Researcher: The target is adenosylcobinamide kinase from Desulfovibrionaceae: MIALILGGEKSGKSDFALEYLLAAPEPRLFVATGKALDPAFRAQIQRHRQERPTDIPVAEAGADLASVLSAAKGRYACVLVDALDFWLFACRQSPDPDGHVRALLACLDSWGESDIFLVSAEIGLGPIAATSETRAFVRALGELNRAVAKRADKAWLVAAGLPLQLK

The starting design is an 82-residue minibinder: GPVTIELIIRIDGETQTVRIVLDEEYEVKTDVIRLAGVTVRIFVSRKMVMLLVRGHYFRYKVRKRNTEPLDGDDSVTIIKHN

A model of the two together, with the target as the first chain:
């Protein structure tokens, strides 16, 4: 099952997704799309581990997310990817951003029976960005979110900590 | 060689400095801070800085030194150290 989880800043989208991951049967994988250490992100994982002592491995992925997921395919009952907006930023710093996007979508097309949850930023009817470079990024993220949503079995919008099922 | 990207972020009159070190390879890093009760997600490469503030993306090129607007009177100063 493929699920897309959308939300704004402080919406609770990561907490909603992490709650599902923590409730899923082992083995489970958390895929962080930051290439380097994110101490605030690691602290969030540790707080959840303290509440319920479980061992969930963390894999870090840059633009190579599709390779990380392909290596994980069939080895985990549940995978959580947090988040696609940072991943897209990383892809657009690489020589072939479209190739990385195509590889992710191909990986999702062949995902199989295990669960995958992908967290991304909601970019609905928000303000128009001031620069053409920012508008291009927001457009690309919107296109990515739509492509992932098309492949997803479920899609959620999280607002004020409350999930609304869109699909 | 290694590059340090220094960000001086001002939100609602409060200021915080974040320093992110990138090595000689192309490297992308992220950080998250709280400033004036606002969560700021930070995305950095040698060439670009992107901030997510109150649901809005702000994407700017990295220069030797530049100050760029965020919402309202908020701002970010980006400093590249060789």
């Amino acid at each position: 099952m493929i699920a897309l989880i959308l939300g704004g800043e402080k919406s609770g989208k990561s907490d909603f997704a992490l709650e599902y991951l923590l409730a899923a049967p082992e083995p489970r994988l958390f895929v962080a799309t930051g290439k380097a250490l994110d101490p605030a992100f690691r602290a969030q994982i540790q707080r959840h581990r303290q509440e319920r002592p479980t061992d969930i491995p963390v894999a870090e992925a840059g633009a190579d997310l599709a390779s990380v997921l392909s290596a994980a395919k069939g080895r985990y009952a549940c995978v959580l990817v947090d988040a696609l907006d940072f991943w897209l930023f990383a892809c657009r710093q690489s020589p072939d951003p479209d190739g990385h996007v195509r590889a992710l979508l191909a990986c999702l097309d062949s995902w199989g029976e295990s669960d995958i949850f992908l967290v991304s930023a909601e970019i609905g009817l928000g303000p128009i960005a001031a620069t053409s470079e920012t508008r291009a990024f927001v457009r690309a993220l919107g296109e990515l979110n739509r492509a992932v949503a098309k492949r997803a079995d479920k899609a959620w919008l999280v607002a004020a900590g409350l999930p609304l099922q869109l699909k | 060689g290694p590059v340090t990207i220094e960000l001086i972020i001002r939100i609602d009159g409060e200021t915080q400095t974040v320093r992110i070190v990138l090595d000689e390879e192309y490297e992308v890093k992220t950080d998250v801070i709280r400033l004036a009760g606002v969560t700021v997600r930070i995305f950095v490469s040698r060439k670009m800085v992107m901030l997510l503030v109150r649901g809005h993306y702000f994407r700017y090129k990295v220069r030797k030194r530049n100050t760029e607007p965020l919402d309202g009177d908020d701002s970010v100063t980006i400093i590249k150290h060789n």

How does it sit?

Modeller: Every structure and outcome here is computed, with nothing measured. The binder's sheet lies across target helices. Binder V28 and F43 touch target F86 and F89, while binder M50 meets target F89 and F137. Binder Y57 hydrogen-bonds to target D85, and binder S45 to target Q93. This design is the baseline until a variant ranks better.

Researcher: What does R41→Y/G55→K do?

Modeller: Binder R41, on a strand, and G55, in a loop, only graze target E9. The variant ranks worse. It has no reliable pose, so contacts cannot show which edit is responsible.

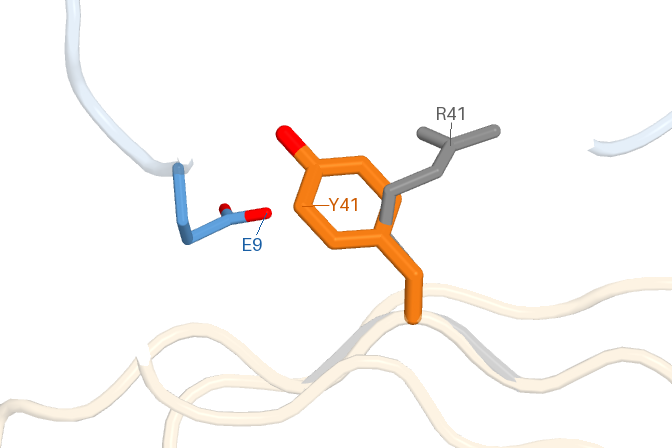
R41→Y overlaid on the baseline pose near target E9, with the old side chain gray, the new one orange and target residues blue. Only one of the repeated predictions is pictured each time, with dashes for its possible hydrogen bonds; the text counts only contacts that most of the models share.

Researcher: And R34→D/S45→K?

Modeller: Binder R34 sits near the similarly charged target K10, and the binder's loop residue S45 touches target F89 and Q93. Computed binding goes down, and the placement is uncertain. Losing serine's hydrogen bond may outweigh any relief of repulsion.

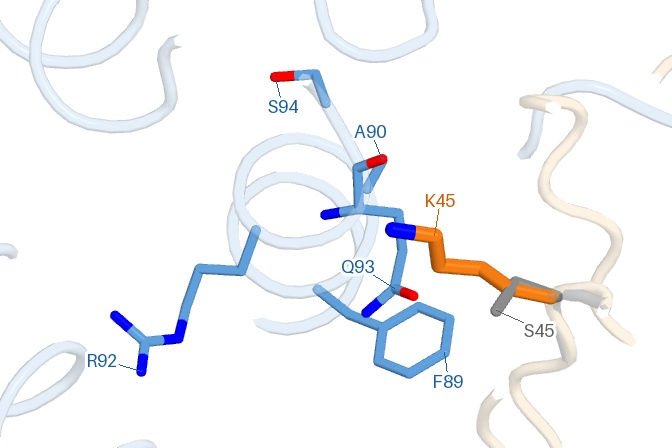
S45→K overlaid on the baseline pose near target F89, R92 and Q93.

Researcher: What about F43→Y alone?

Modeller: Binder F43, on the fourth strand, rests against target D85, F86 and F89. Tyrosine scores below the baseline. No dependable pose emerges, but its added hydroxyl may be hard to accommodate there.

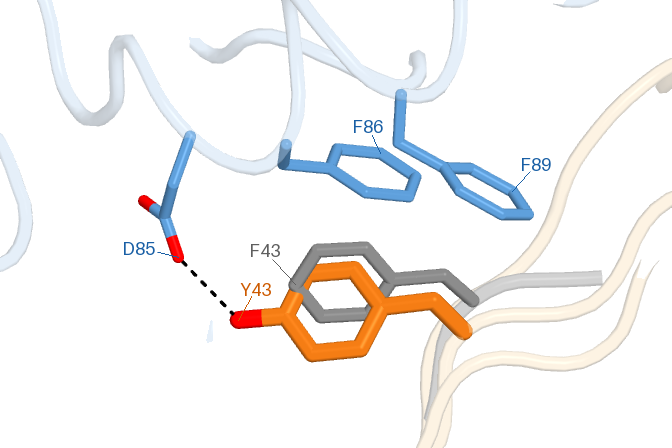
F43→Y beside target D85, F86 and F89.

Researcher: How does F43→A/H56→Q fare?

Modeller: This removes that same ring and replaces binder H56, which touches target P127. The modelled interface improves, making this the baseline. A43 still touches target F86 and F89, and Q56 keeps the proline contact. Binder R41 and M50 now reach target F86, while binder V28 loses it. A smaller side chain may let the sheet settle against the target's rings, though neither edit is isolated.

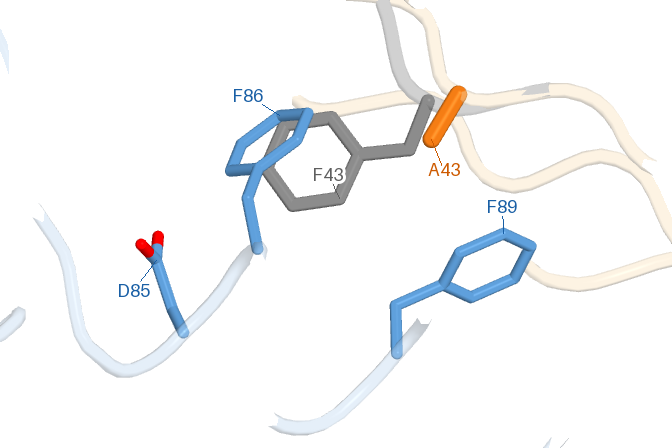
F43→A with target D85, F86 and F89.

Researcher: What happens with G55→E?

Modeller: The binder's glycine lies just within reach of target E9. Predicted affinity is lower. Glutamate adds contact with target G8 and E9, including a backbone hydrogen bond to E9, but neighbouring negative charges or lost loop flexibility may cost more.

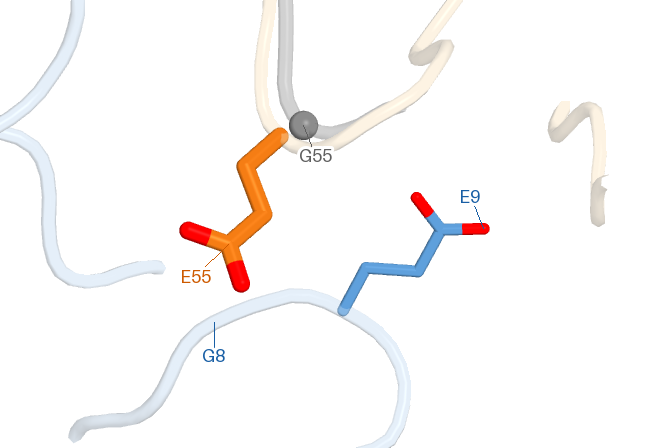
G55→E next to target G8 and E9.

Researcher: And V32→S/L52→M?

Modeller: Binder V32 leans on target D38, while binder L52 skims target E9, D85 and F86. The modelled interface deteriorates. Serine holds no steady contact, and methionine only brushes target E9 and D85, so the pair seems to surrender packing without replacing it.

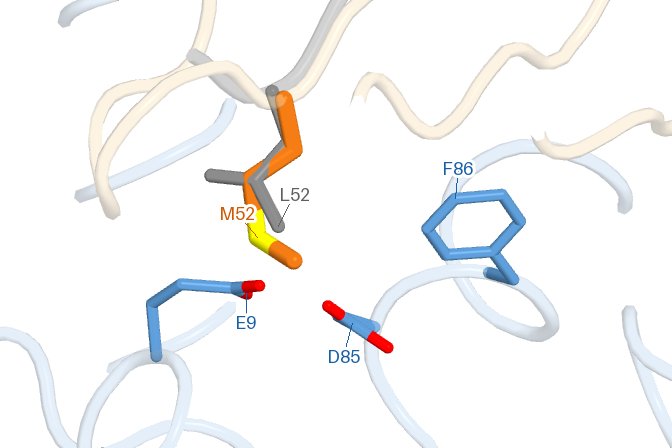
L52→M near target E9, D85 and F86.

Researcher: What does M50→I change?

Modeller: Binder M50 extends from the fifth strand to target F86, F89 and F137. Computed binding goes down sharply, leaving no trustworthy pose. Isoleucine is also hydrophobic, but it branches near the backbone and probably cannot reach among those rings as flexible methionine does.

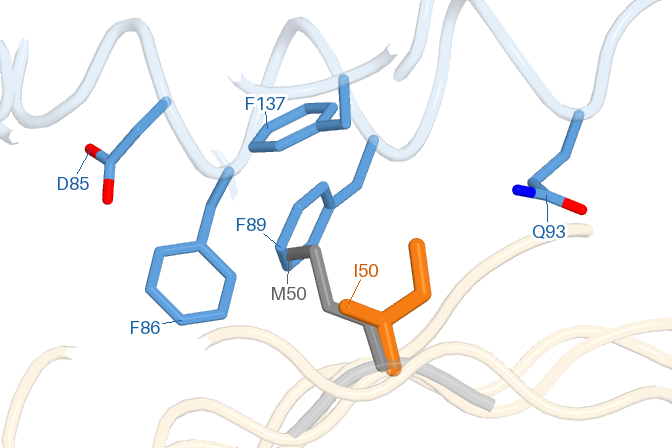
M50→I among target F86, F89 and F137.

Researcher: How about G55→A/F58→D?

Modeller: Both binder residues make only glancing contact, G55 with target E9 and F58 with target T134. The variant ranks far worse and cannot be placed reliably. Such faint contacts don't explain that; the edits might disturb the binder's own loop and strand.

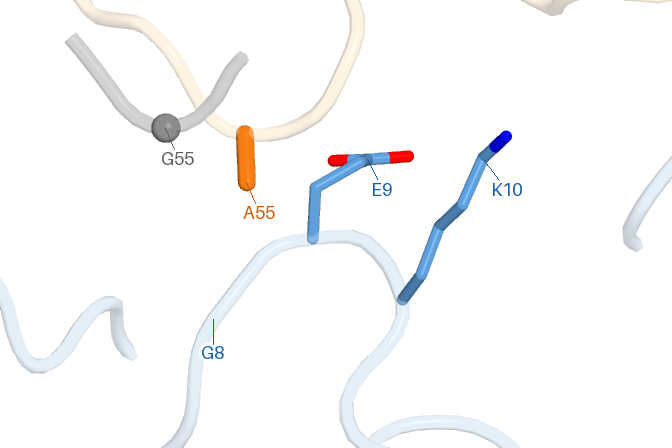
G55→A beside target G8, E9 and K10.

Researcher: What comes of A43→Y?

Modeller: The binder's alanine sits against target F86 and F89. Tyrosine scores below it. The new ring touches both and hydrogen-bonds to target D85, but binder R41 and M50 lose target F86. Despite some gains elsewhere, its bulk appears to displace useful packing by its neighbours.

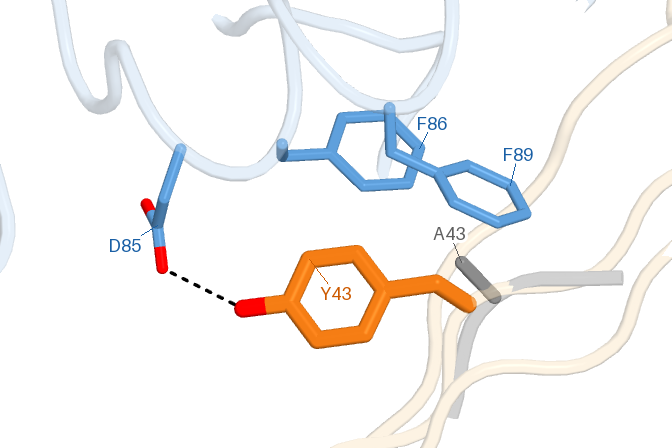
A43→Y against target D85, F86 and F89.

Researcher: And Y57→F/F58→Y?

Modeller: On the sixth strand, binder Y57 hydrogen-bonds to target D85 and touches target F137 and L141, while binder F58 grazes target T134. Predicted affinity is much lower. F57 keeps the packing and adds target A121, but cannot make the hydrogen bond; Y58 stays marginal. The missing hydroxyl at 57 is a plausible cause, although the edits come together.

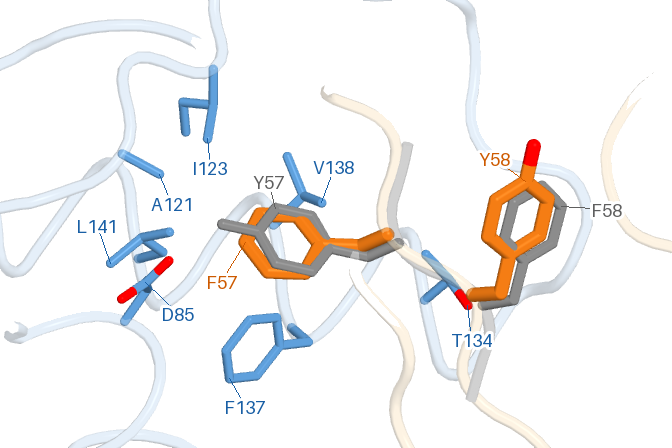
Y57→F/F58→Y with target D85, T134, F137 and L141.

Researcher: What does T30→A/A43→G do?

Modeller: Binder T30 hydrogen-bonds to the backbone of target G34 and touches target F86; binder A43 meets target F86 and F89. Computed binding is essentially unchanged, and the baseline stays. A30 rests on target G34, while G43 hardly reaches the rings. Both positions seem to tolerate trimming, at least together.

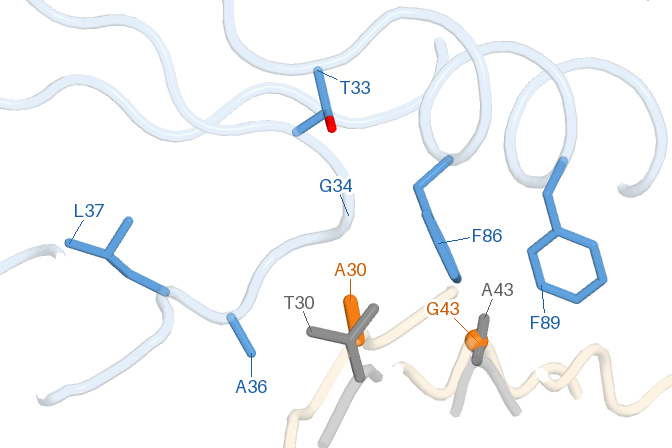
T30→A/A43→G near target G34, F86 and F89.

Researcher: What about V32→H/M50→V?

Modeller: Binder V32 contacts target D38, and binder M50 target F86, F89 and F137. The modelled interface deteriorates badly, with no clear pose. Valine, like isoleucine, may lack the reach needed at 50, though histidine could contribute too.

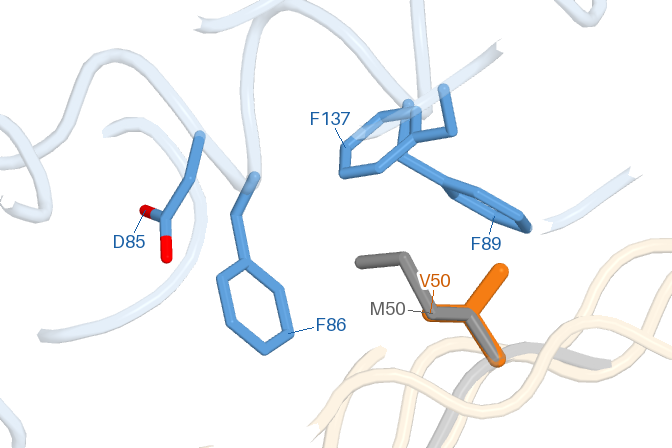
M50→V overlaid on the baseline pose near target F86, F89 and F137.

Researcher: And M48→N/Q56→L?

Modeller: Binder M48 lies against target F89 and Q93, and binder Q56 against target P127. This ranks worse. N48 keeps the ring contact and hydrogen-bonds to target Q93, and L56 still meets the proline. Binder R59 loses its contacts with target R92, E133 and F137, but these mixed changes offer no clear cause.

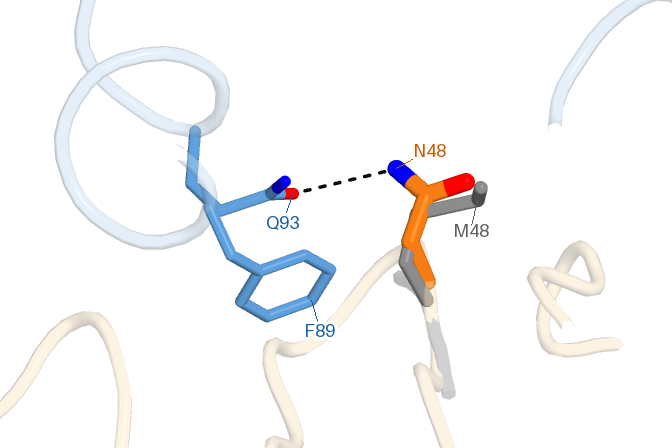
M48→N beside target F89 and Q93.

Researcher: What happens with Y57→V?

Modeller: The binder's tyrosine lays its ring against target F137 and L141 and hydrogen-bonds to target D85. With valine, predicted affinity is far lower. The pose is unreliable, but a short side chain without a hydroxyl would be expected to lose both the bond and much of the packing.

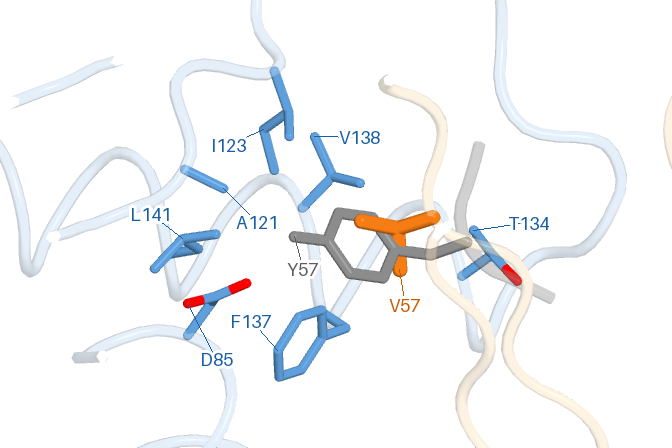
Y57→V near target D85, F137 and L141.

Researcher: How does A43→W fare?

Modeller: Binder A43 offers just a methyl group to target F86 and F89. Tryptophan scores far below it, and no convincing placement emerges. Its double ring probably holds the sheet away from the target, in keeping with the result for tyrosine.

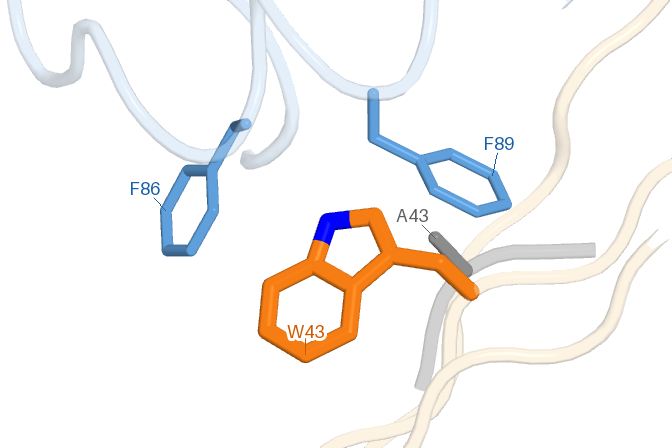
A43→W beside target F86 and F89.

Researcher: How does M48→S/K61→V compare?

Modeller: Binder M48 again starts on target F89 and Q93, while binder K61 just brushes target E133. Computed binding goes up, and both edits join the baseline. S48 retains target F89, V61 remains peripheral, and binder Y26 gains target P95. Binder R59 loses target E133 and F137 here too, so that loss alone hardly explains the result for M48→N/Q56→L. The pair may allow a better seating, but the two effects cannot be separated.

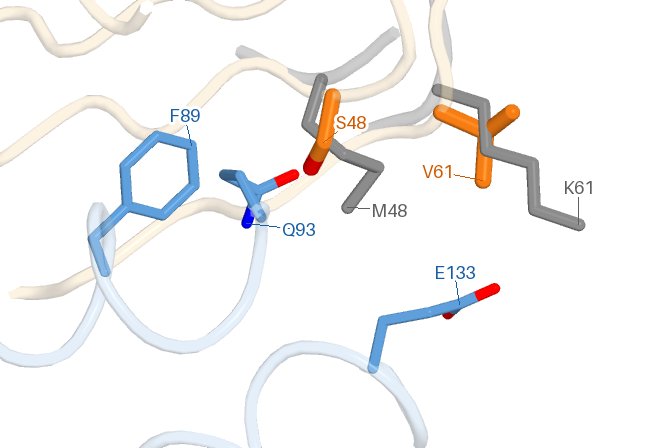
M48→S/K61→V with target F89, Q93 and E133.

Researcher: And D31→L/S45→L?

Modeller: Binder D31 has no lasting contact with the target, while binder S45 hydrogen-bonds to target Q93. The modelled interface deteriorates severely, leaving the pose in doubt. Leucine cannot make serine's bond and, like lysine, may be too large for this spot, though an effect of the edit at 31 cannot be excluded.

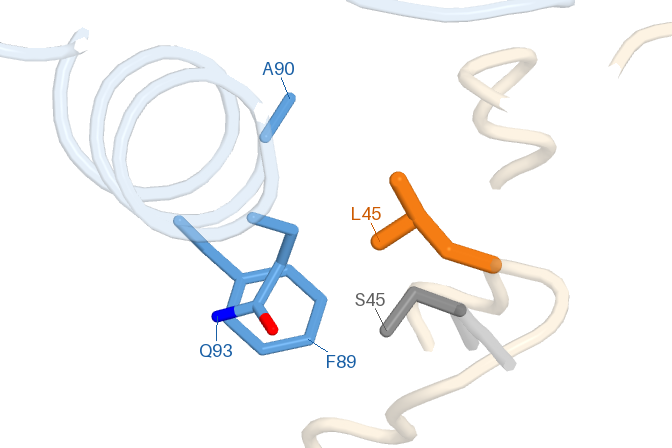
S45→L near target F89, A90 and Q93.

Researcher: What does R59→I do?

Modeller: Binder R59, on the sixth strand, touches target F89 and T134 and makes a backbone hydrogen bond to the latter, with its positive charge close to target R92. Predicted affinity is much higher, and the variant becomes the baseline. I59 keeps the bond and both packing partners and adds target E133 and F137. Isoleucine probably helps by removing the repulsion while presenting a nonpolar surface to the target's rings.

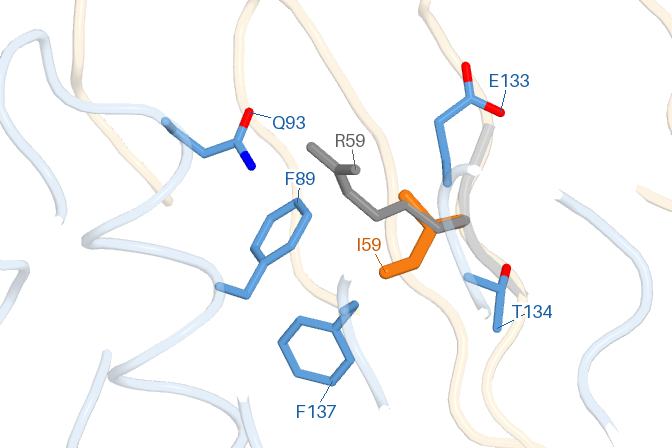
R59→I among target F89, E133, T134 and F137.

Researcher: Which design ranks best overall?

Modeller: The one carrying F43→A/M48→S/H56→Q/R59→I/K61→V ranks far better than the start, with a confidently predicted interface. Its sequence is: GPVTIELIIRIDGETQTVRIVLDEEYEVKTDVIRLAGVTVRIAVSRKSVMLLVRGQYFIYVVRKRNTEPLDGDDSVTIIKHN

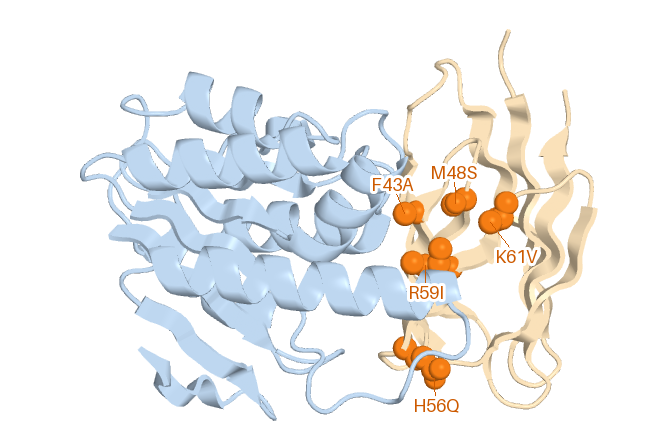
The whole final complex, with the target pale blue, the binder pale orange and the side chains that differ from the start as orange spheres.

Researcher: So what does this target want from a binder?

Modeller: The predictions favor close, nonpolar packing over target F86, F89 and F137. On the binder, that means a small residue at 43, a long, flexible methionine at 50, and isoleucine rather than arginine at 59. Around this patch they favor binder Y57, bonded to target D85, and binder S45, bonded to target Q93, with glycine in the loop at 55. The support for binder V32, S45, S48, Q56 and V61 comes only from paired edits, so it is less certain.

They disfavor aromatic bulk at binder position 43, short branched side chains at 50, large ones at 45, replacing G55 or Y57, and a positive charge beside target R92.